# Recognizing a strand edge: an antibody against a Paracoccus DUF1488 protein

An exposed β-strand offers backbone hydrogen bonds, but water offers them too. A binder must pair with the strand while accommodating the greasy and charged side chains around it. That was the problem posed to an antibody Fv by a DUF1488 domain-containing protein from Paracoccus.

Target sequence: MTTTTADRNFIEISTCPGKAFFFVSLVADLGVDGEMYRQMVCTGRSYEEAIMRAEKAARAAGVAVVDRVV

Starting antibody: VH: QVQLVQSGAEVKKPGSSVKVSCKASGGTFSYSSFSWVRQAPGQGLEWMGGIILILGITNYAQKFQGRVTITADESTSTAYMELSSLRSEDTAVYYCARGDITRTGREYYPDNYFDIWGQGTTVTVSS VL: QSALTQPASVSASPGQSITISCTGTSSDDIDSYAVSWYQQHPGKAPKLLIFDDFSRDSGVSHRFSGSKSGNTASLTISGLQAEDEADYYCASADLSNRWVFGTGTKVTVL

Predicted complex (target, then binder):
Amino acid sequence: MTTTTADRNFIEISTCPGKAFFFVSLVADLGVDGEMYRQMVCTGRSYEEAIMRAEKAARAAGVAVVDRVV
Amino acid sequence: QVQLVQSGAEVKKPGSSVKVSCKASGGTFSYSSFSWVRQAPGQGLEWMGGIILILGITNYAQKFQGRVTITADESTSTAYMELSSLRSEDTAVYYCARGDITRTGREYYPDNYFDIWGQGTTVTVSS
Amino acid sequence: QSALTQPASVSASPGQSITISCTGTSSDDIDSYAVSWYQQHPGKAPKLLIFDDFSRDSGVSHRFSGSKSGNTASLTISGLQAEDEADYYCASADLSNRWVFGTGTKVTVL
């Protein structure tokens, strides 16, 4: 990410189909041809746990949460 | 094959600063993260901070916040760590360590581990 | 700064198996975070052994295995050999993407 704003960075919550695991990732839009940096920061054993961890990580990074779990 | 070569040993006086370099060869420098990890004599490994180059983001251990500055120079493929206000307890071996970033399609996935380490730089702080 | 807790030392005879624990604190629960393990021989830089809790780095002997249960990760060395005498460290990052190493374990081969 070559821009100075965190506006295009976000914390993403996702899941593996058929699993009770949830992934919390830091995602950064690199600003070039839709290229994305995606770092799995932690997991959650439940949606509630993942949301809580995602919100904490998002506050620490000054970014929004994007929920990919329906 | 990626290699990390660090600058030579340094002897410093209390209150001064030290800047250690870590030159990367091989691979693509900008698709890496670099961390600095120190080890006092007879002690364990202590993470000081790191930089993620494609994001331009640095992060520091709370203990070193305000005393450590981590930078990188893409034109020379070199990462730097500067530690200021040195004390005798800063005597240690300072390592740089790399995390790789793998591209799959349009997605870049960083390692959650350090795959390559520099040889270490001994910094001795004595009056 | 918090460190992950490891036993200070572990020793065993050649051919035996040992397990090194790595425990997070109540504030640094490692259950949800990837853990990596590093070997360090005296005077040398650390070397990656295990990443993502249980995956071996390329060229690392199958005698090394990683596992994790709750807030404790473990490194197991089976068929202990003299060359395994070294210091071992676990590591993990937190929600703020700050790294922490374990306190380190000296393995002695008797």
């Amino acid at each position: 990410m070559t821009t100075t704003t965190a506006d295009r960075n976000f914390i993403e919550i996702s899941t593996c189909p058929g699993k009770a695991f949830f992934f919390v990732s830091l995602v950064a839009d690199l600003g070039v041809d839709g290229e994305m940096y995606r770092q799995m920061v932690c997991t959650g054993r439940s949606y509630e746990e993942a949301i809580m961890r995602a919100e904490k990580a998002a506050r620490a990074a000054g970014v929004a949460v994007v929920d990919r779990v329906v | 094959q990626v290699q990390l070569v660090q600058s030579g040993a340094e002897v410093k006086k209390p209150g001064s600063s030290v800047k250690v370099s870590c030159k990367a060869s091989g691979g693509t420098f900008s698709y890496s993260s670099f961390s600095w990890v120190r080890q006092a004599p007879g002690q364990g490994l202590e993470w000081m901070g790191g930089i993620i180059l494609i994001l331009g983001i640095t992060n520091y251990a709370q203990k070193f916040q305000g005393r450590v500055t981590i930078t990188a120079d893409e034109s020379t493929s070199t990462a730097y760590m500067e530690l200021s206000s040195l004390r005798s307890e800063d005597t240690a071996v300072y390592y740089c360590a790399r995390g790789d970033i793998t591209r799959t399609g349009r997605e870049y996935y960083p390692d959650n581990y350090f795959d390559i380490w520099g040889q270490g730089t001994t910094v001795t702080v004595s009056s | 700064q918090s460190a992950l807790t490891q036993p200070a030392s572990v020793s065993a005879s050649p051919g035996q198996s040992i397990t090194i624990s790595c425990t997070g604190t109540s504030s640094d629960d490692i259950d949800s975070y990837a853990v990596s393990w590093y070997q360090q021989h005296p005077g040398k830089a650390p070397k990656l052994l295990i990443f993502d809790d249980f995956s071996r780095d390329s060229g690392v002997s199958h005698r090394f295995s990683g596992s994790k249960s709750g807030n404790t990760a473990s490194l197991t060395i089976s068929g202990l050999q003299a060359e395994d005498e070294a210091d071992y460290y676990c590591a993990s990052a937190d929600l703020s993407n700050r790294w922490v190493f374990g306190t380190g374990t000296k393995v002695t081969v008797l």

Antibody residues carry HC (heavy chain) or LC (light chain) and are numbered sequentially along each chain; unprefixed residues belong to the target. Initially, the third HC loop paired with the strand running from Met36 through Met40, while the LC touched Gln39 and Val41.

All structures and binding changes were computed, not measured, and reflect a prediction model's assessment of each interface. Each candidate was built on and compared with the best design so far, called the template.

## Candidate 1

HC Tyr31 to Arg and LC Asp31 to Glu altered residues without steady target contacts. HC Asn112 to Val replaced a hydrogen-bond partner of Gln39 and the Met40 backbone.

The candidate was predicted to bind far more weakly, and no reliable complex emerged. Valine lacks asparagine's polar amide, a plausible but unisolated cause.

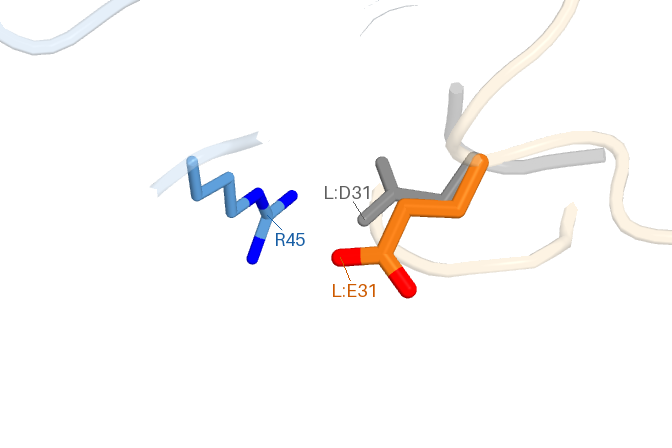
LC Asp31 to Glu, overlaid on the template's pose with Arg45, showing the old side chain in gray, the new in orange and the target in blue. The close-ups each come from a single predicted structure, whose polar contacts are dashed; the discussion ignores those that don't recur across predictions.

## Candidate 2

HC Arg106 to Gln changed a residue contacting Asp33 through Met36. HC Glu107 to Leu replaced a salt-bridge partner of Arg38, and HC Pro110 to Val a ring lying against Tyr37, Arg38 and Gln39.

Predicted binding was about the same, and the template stayed. HC Gln106 lost Asp33 and Gly34 but kept its backbone bond to Met36. HC Leu107 lay along Met36 through Arg38, and HC Val110 paired with the Arg38 backbone, which proline, lacking an amide hydrogen, had not done. Gains and losses may have cancelled.

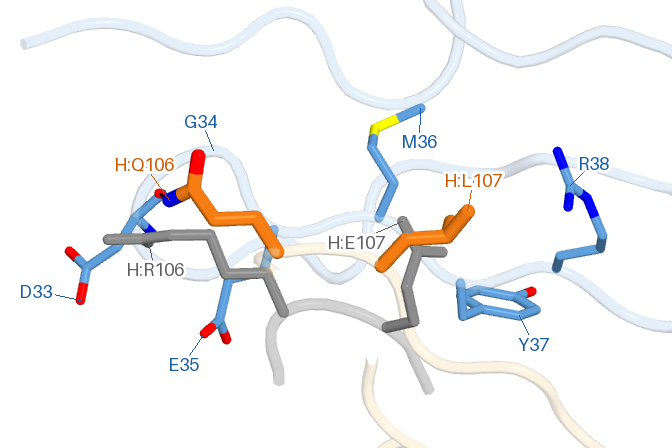
HC Arg106 to Gln and HC Glu107 to Leu, with Asp33 through Arg38.

## Candidate 3

HC Arg103 to Lys altered a salt-bridge partner of Glu35. LC Ala34 to Leu enlarged a residue with no steady contact.

This pair was predicted to bind more tightly and became the template. HC Lys103 only grazed Glu35, whereas LC Leu34 nestled against Met40, Val41 and Cys42 and formed a backbone bond with Val41. Covering this nonpolar patch while extending the strand pairing probably helped, although the mutations were not separated.

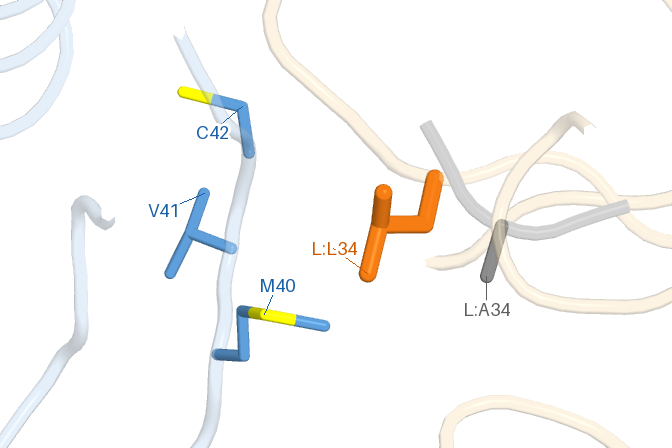
LC Ala34 to Leu, with Met40, Val41 and Cys42.

## Candidate 4

HC Tyr108 to Lys replaced a residue that touched Leu30 and Tyr37, hydrogen-bonded to Glu35 and paired with the Met36 and Arg38 backbones. LC Asp29 to Glu lengthened a salt-bridge partner of Lys56, and LC Leu34 to Tyr enlarged the residue covering Met40 through Cys42.

Much weaker binding was predicted, without a dependable pose. Losing the HC ring or crowding the LC patch could each have been responsible.

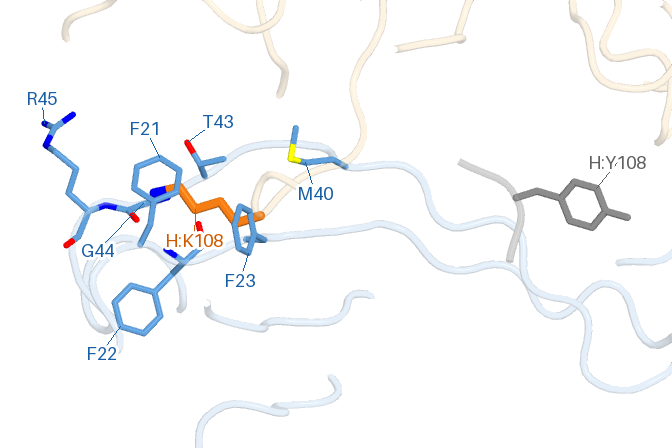
HC Tyr108 to Lys, overlaid on the template's pose, with target residues including Phe21, Phe23 and Met40.

## Candidate 5

HC Arg106 to Gly removed the side chain reaching Asp33 through Glu35. HC Pro110 to Leu changed the contact with Tyr37 through Gln39, and LC Asp29 to Val removed the charge facing Lys56.

The antibody was predicted to bind far more weakly and could not be placed with confidence. Both HC positions had accepted substitutions before, so glycine's flexibility, leucine's shape or the missing acid may have mattered.

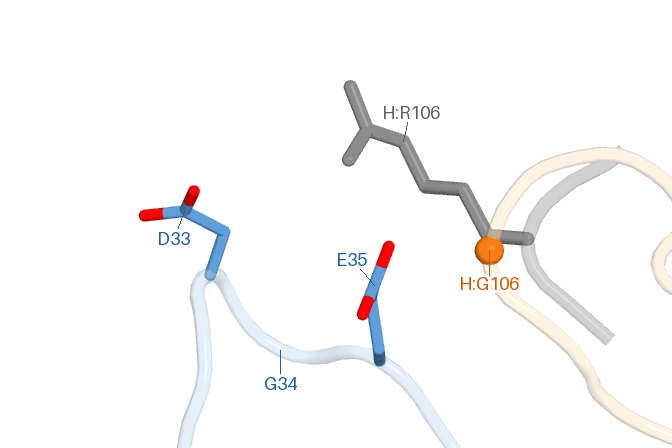
HC Arg106 to Gly, with Asp33, Gly34 and Glu35.

## Candidate 6

HC Leu55 to Phe enlarged a neighbor of Tyr37, and LC Leu34 to Ile reshaped the contact with Met40 through Cys42. LC Leu95 to Arg put a charge where leucine touched Leu26, Val41, Ala57 and Ala61.

The prediction was for much weaker binding. HC Phe55 added Leu30 and LC Ile34 retained leucine's partners, but LC Arg95 kept only Ala57, and LC Tyr33 lost Val41. A charge in these nonpolar surroundings was the likeliest problem.

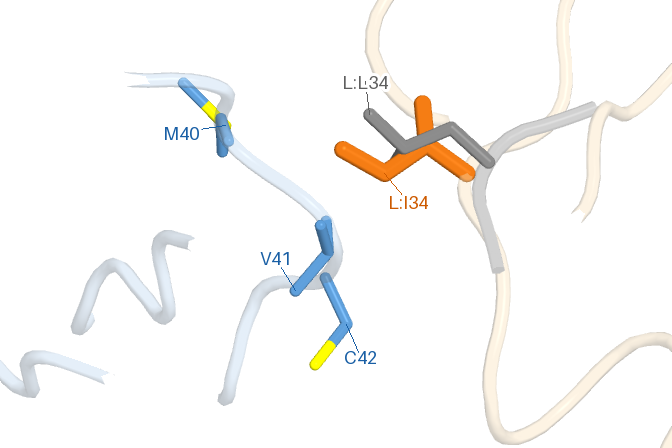
LC Leu34 to Ile, with Met40, Val41 and Cys42.

## Candidate 7

HC Leu55 to His and HC Tyr109 to Glu changed residues resting on Tyr37 and Arg38, respectively. LC Asp29 to Trp replaced the acid paired with Lys56.

Together they were predicted to bind more weakly. HC Glu109 touched Arg38 without forming a salt bridge, and LC Trp29 found no steady partner, although LC Asp28 took over Lys56. HC His55 moved to Leu30, and HC Tyr108 also lost Tyr37, so poorer coverage of that ring may have contributed.

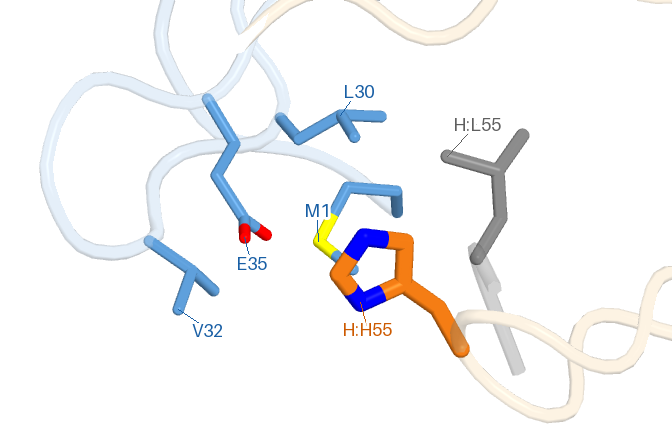
HC Leu55 to His, with the template overlaid on the new pose, near Met1, Leu30, Val32 and Glu35.

## Candidate 8

HC Tyr109 to Val shrank a neighbor of Arg38, and HC Pro110 to His replaced the ring against Tyr37 through Gln39. LC Ser32 to Asp charged a residue that only brushed Val41, Cys42 and Lys56.

Tighter binding was predicted, and this candidate became the template. HC Val109 scarcely reached Arg38, but HC His110 hydrogen-bonded to Tyr37, Gln39 and the Arg38 backbone. HC Asp111 gained a backbone bond to Gln39, and LC Asp32 formed a salt bridge with Lys56. Better strand pairing and charge matching probably outweighed losses elsewhere, including the hydrogen bond from HC Asn112 to Gln39.

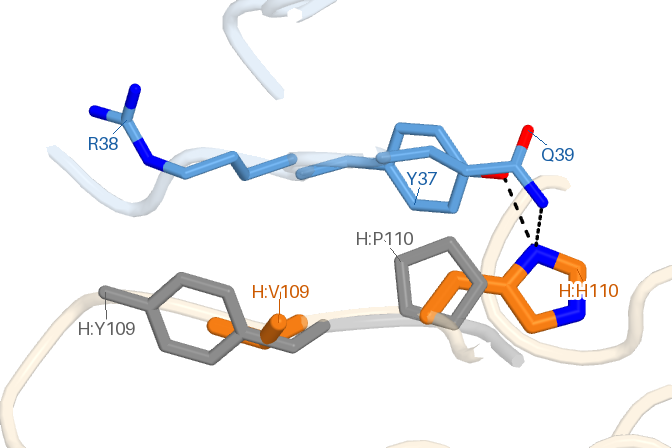
HC Pro110 to His and HC Tyr109 to Val, with Tyr37, Arg38 and Gln39.

## Candidate 9

HC Leu55 to Phe again enlarged the neighbor of Tyr37. HC Arg106 to Ser shortened the residue spanning Asp33 through Met36, and LC Leu95 to Tyr altered a contact with Val41 and Ala57.

This combination was predicted to bind more weakly. Both new rings kept their predecessors' partners, with HC Phe55 adding Leu30, while HC Ser106 retained only the Met36 backbone bond. Serine may have been too short, since the longer glutamine had still reached Glu35.

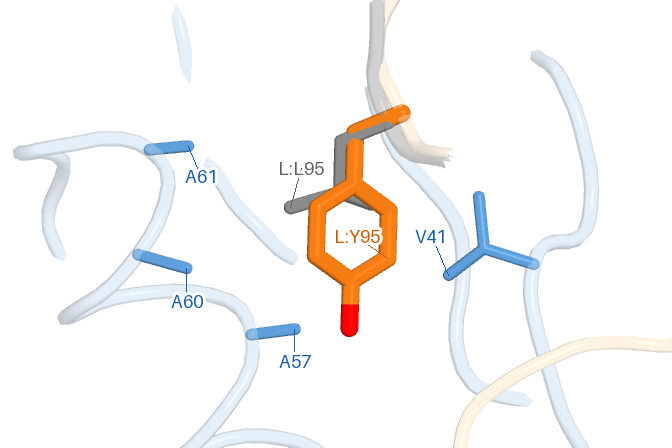
LC Leu95 to Tyr, with Val41, Ala57, Ala60 and Ala61.

## Candidate 10

HC Leu55 to Val trimmed the neighbor of Tyr37, and HC Glu107 to Tyr replaced the acid facing Arg38. HC Tyr108 to Phe removed the hydroxyl from a ring that touched Leu30 and hydrogen-bonded to Glu35.

Binding was predicted to be essentially unchanged, and the template was kept. HC Val55 touched Leu30 and Tyr37, and HC Tyr107 lay against Met36 and Arg38. HC Phe108 lost the Glu35 hydrogen bond but preserved the packing and backbone pairing, suggesting that the hydroxyl was dispensable.

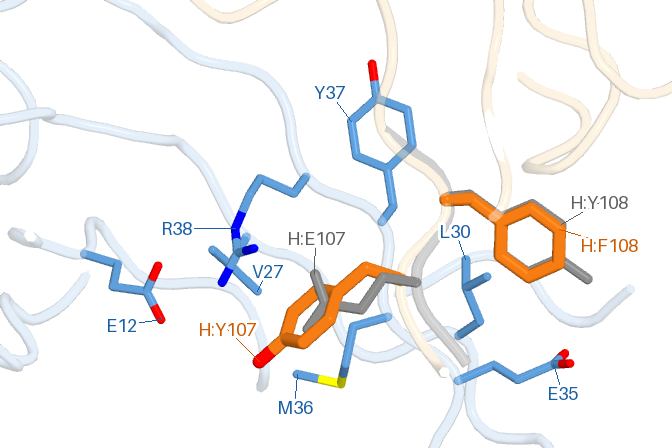
HC Tyr108 to Phe and HC Glu107 to Tyr, with Leu30 and Glu35 through Arg38.

## Candidate 11

HC Asn112 to Leu replaced a residue touching Gln39 and hydrogen-bonding to the Met40 backbone. LC Asp31 to Glu lengthened an acid that now formed a salt bridge with Arg53.

The result was weaker predicted binding. HC Leu112 still touched Gln39 but lost the Met40 bond, and LC Glu31 exchanged the salt bridge for a backbone hydrogen bond. HC His110 picked up the Met40 backbone, apparently without making up for these losses.

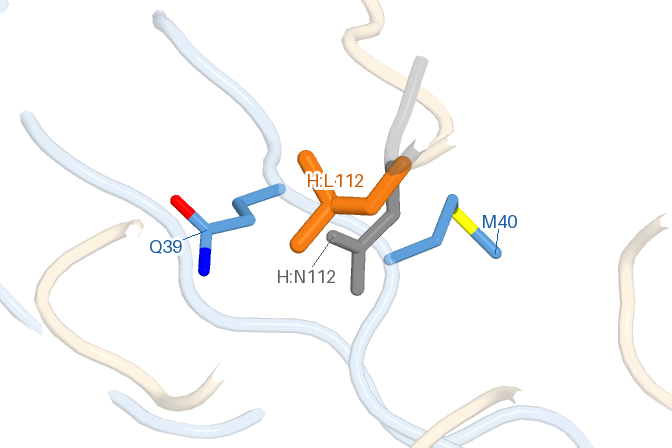
HC Asn112 to Leu, with Gln39 and Met40.

## Candidate 12

HC Ile54 to Ser shrank a neighbor of Tyr37, and LC Asp32 to Lys reversed the charge paired with Lys56.

The candidate was predicted to bind far more weakly. HC Ser54 made no steady contact, LC Lys32 lay against Lys56 without a salt bridge, and LC Asn97 lost its hydrogen bond to Gln39. Charge repulsion probably compounded the lost nonpolar contact.

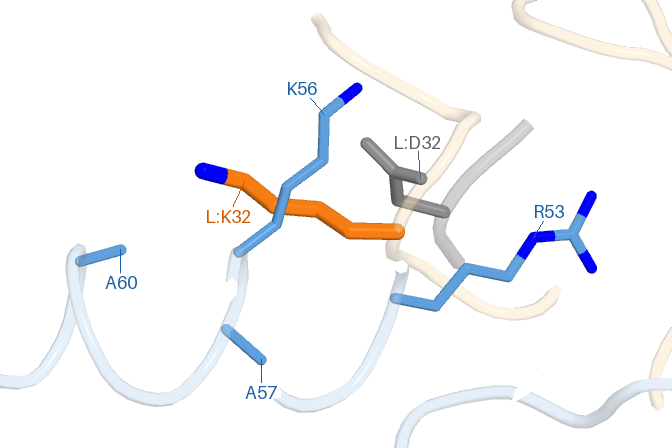
LC Asp32 to Lys, with Arg53, Lys56, Ala57 and Ala60.

## Candidate 13

LC Asp52 to Ser and LC Phe54 to Ala shortened residues touching Met40 and Phe21, respectively.

Weaker binding was predicted. Neither replacement held a target contact, although LC Asp32 gained a salt bridge with Arg53. Covering these hydrophobic side chains appeared to be worth more than the added ion pair.

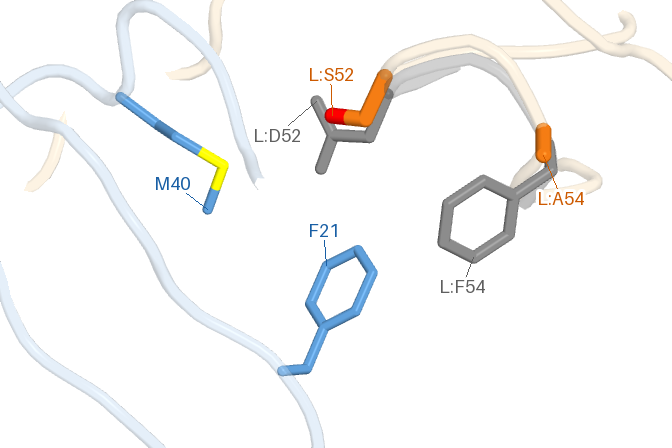
LC Phe54 to Ala and LC Asp52 to Ser, with Phe21 and Met40.

## Candidate 14

LC Asp29 to Val removed an acid paired with Lys56, and LC Leu34 to Ala restored the original residue beside Met40 through Cys42.

The pair was predicted to bind more weakly. LC Val29 had no steady partner, and LC Ala34 kept the Val41 backbone bond but none of the packing. Backbone pairing alone seemed insufficient, though the lost salt bridge could also explain the decline.

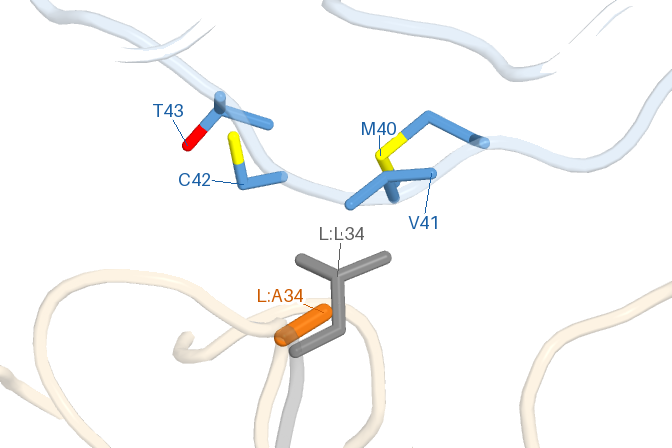
LC Leu34 to Ala, with Met40 through Thr43.

## Candidate 15

LC Leu34 to Val shortened the residue covering Met40 through Cys42. LC Asp53 to Thr changed a marginal contact with Thr43, and LC Phe54 to Leu removed the ring against Phe21.

Predicted binding weakened. LC Val34 no longer reached Cys42, neither LC Thr53 nor LC Leu54 held a contact, and LC Asn97 lost Gln39. Nonpolar character probably needed sufficient reach as well.

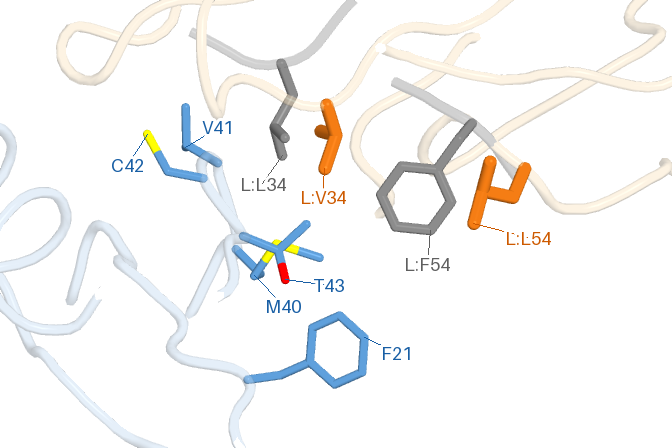
LC Leu34 to Val and LC Phe54 to Leu, with Phe21 and Met40 through Thr43.

## Candidate 16

HC Tyr108 to Asn removed the ring against Leu30 and Glu35. LC Asp31 to Leu replaced the partner of Arg53, and LC Leu34 to Glu brought a charge to the patch at Met40 through Cys42.

Binding was predicted to be much weaker, and no credible arrangement was found. Each mutation plausibly mismatched its surroundings, so none could be singled out.

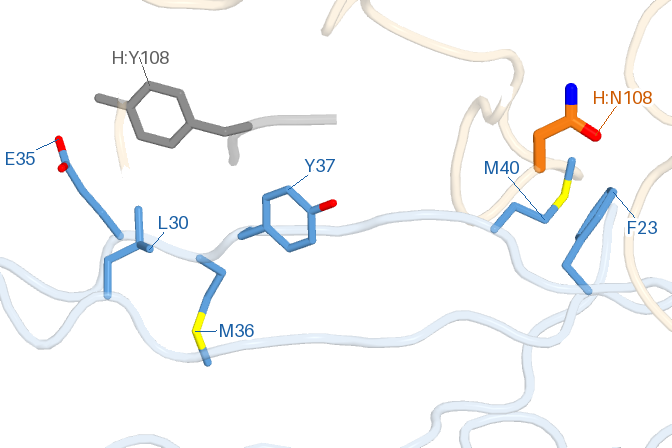
HC Tyr108 to Asn, overlaid on the template's pose, with target residues including Leu30, Glu35, Met36 and Tyr37.

## Candidate 17

LC Asp31 to Tyr replaced the acid facing Arg53, and LC Leu34 to His altered the cover of Met40 through Cys42. LC Asn97 to Thr changed a hydrogen-bond partner of Gln39.

The antibody was predicted to bind far more weakly. LC Tyr31 lay against Arg53 and hydrogen-bonded to Glu49, but LC His34 kept only Met40, losing the Val41 backbone bond. LC Thr97 merely skimmed Leu26 and Gln39, and LC Phe54 lost Phe21, suggesting that the LC had loosened broadly.

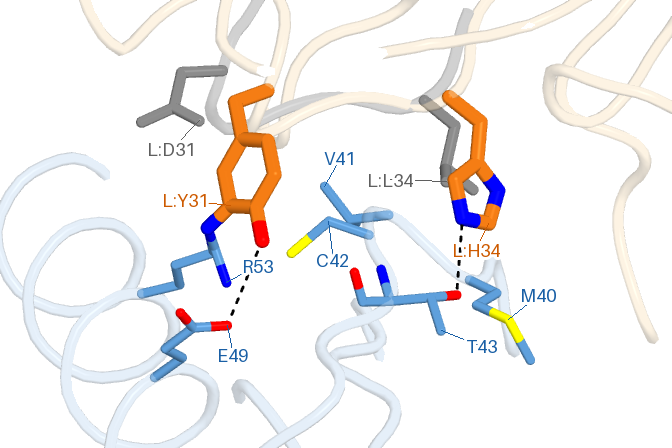
LC Leu34 to His and LC Asp31 to Tyr, with Met40 through Thr43, Glu49 and Arg53.

## The final design and the target's preferences

Candidate 8 was the best design, predicted to bind far more tightly than the starting antibody, with a confidently modelled interface. It carried HC Arg103 to Lys, HC Tyr109 to Val, HC Pro110 to His, LC Ser32 to Asp and LC Ala34 to Leu.

Final antibody: VH: QVQLVQSGAEVKKPGSSVKVSCKASGGTFSYSSFSWVRQAPGQGLEWMGGIILILGITNYAQKFQGRVTITADESTSTAYMELSSLRSEDTAVYYCARGDITKTGREYVHDNYFDIWGQGTTVTVSS VL: QSALTQPASVSASPGQSITISCTGTSSDDIDDYLVSWYQQHPGKAPKLLIFDDFSRDSGVSHRFSGSKSGNTASLTISGLQAEDEADYYCASADLSNRWVFGTGTKVTVL

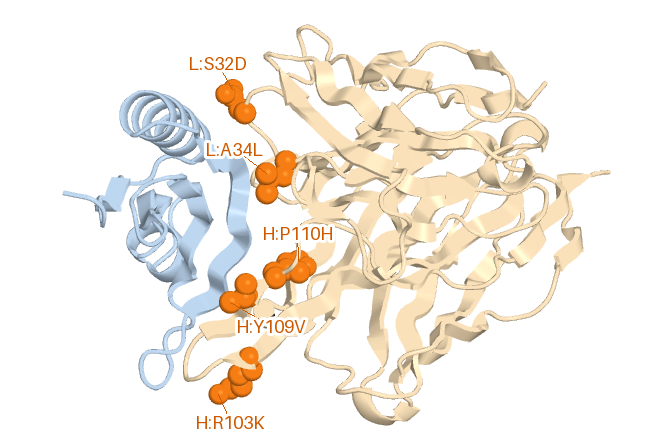
The final complex, with the target in pale blue, the antibody in pale orange and the mutated side chains as orange spheres.

Because mutations came in groups, individual preferences remained inferences. The predictions favored backbone pairing along the target strand through HC Arg106, HC Tyr108, HC His110 and LC Leu34. They favored a long side chain at HC 106, an aromatic ring at HC 108, and hydrogen-bonding side chains at HC 110, HC 112 and LC 97. HC 107 tolerated nonpolar replacements.

Around the strand, they favored leucine at LC 34 over Met40 through Cys42, leucine at LC 95 against Val41 and Ala57, phenylalanine at LC 54 against Phe21, and aliphatic residues at HC 54 and HC 55 against Tyr37. Aspartates at LC 29, LC 31 and LC 32 complemented the helix bearing Arg53 and Lys56. The changes to avoid, by these predictions, were shortening side chains that covered hydrophobic patches, putting charges into those patches, and facing Lys56 with another positive charge.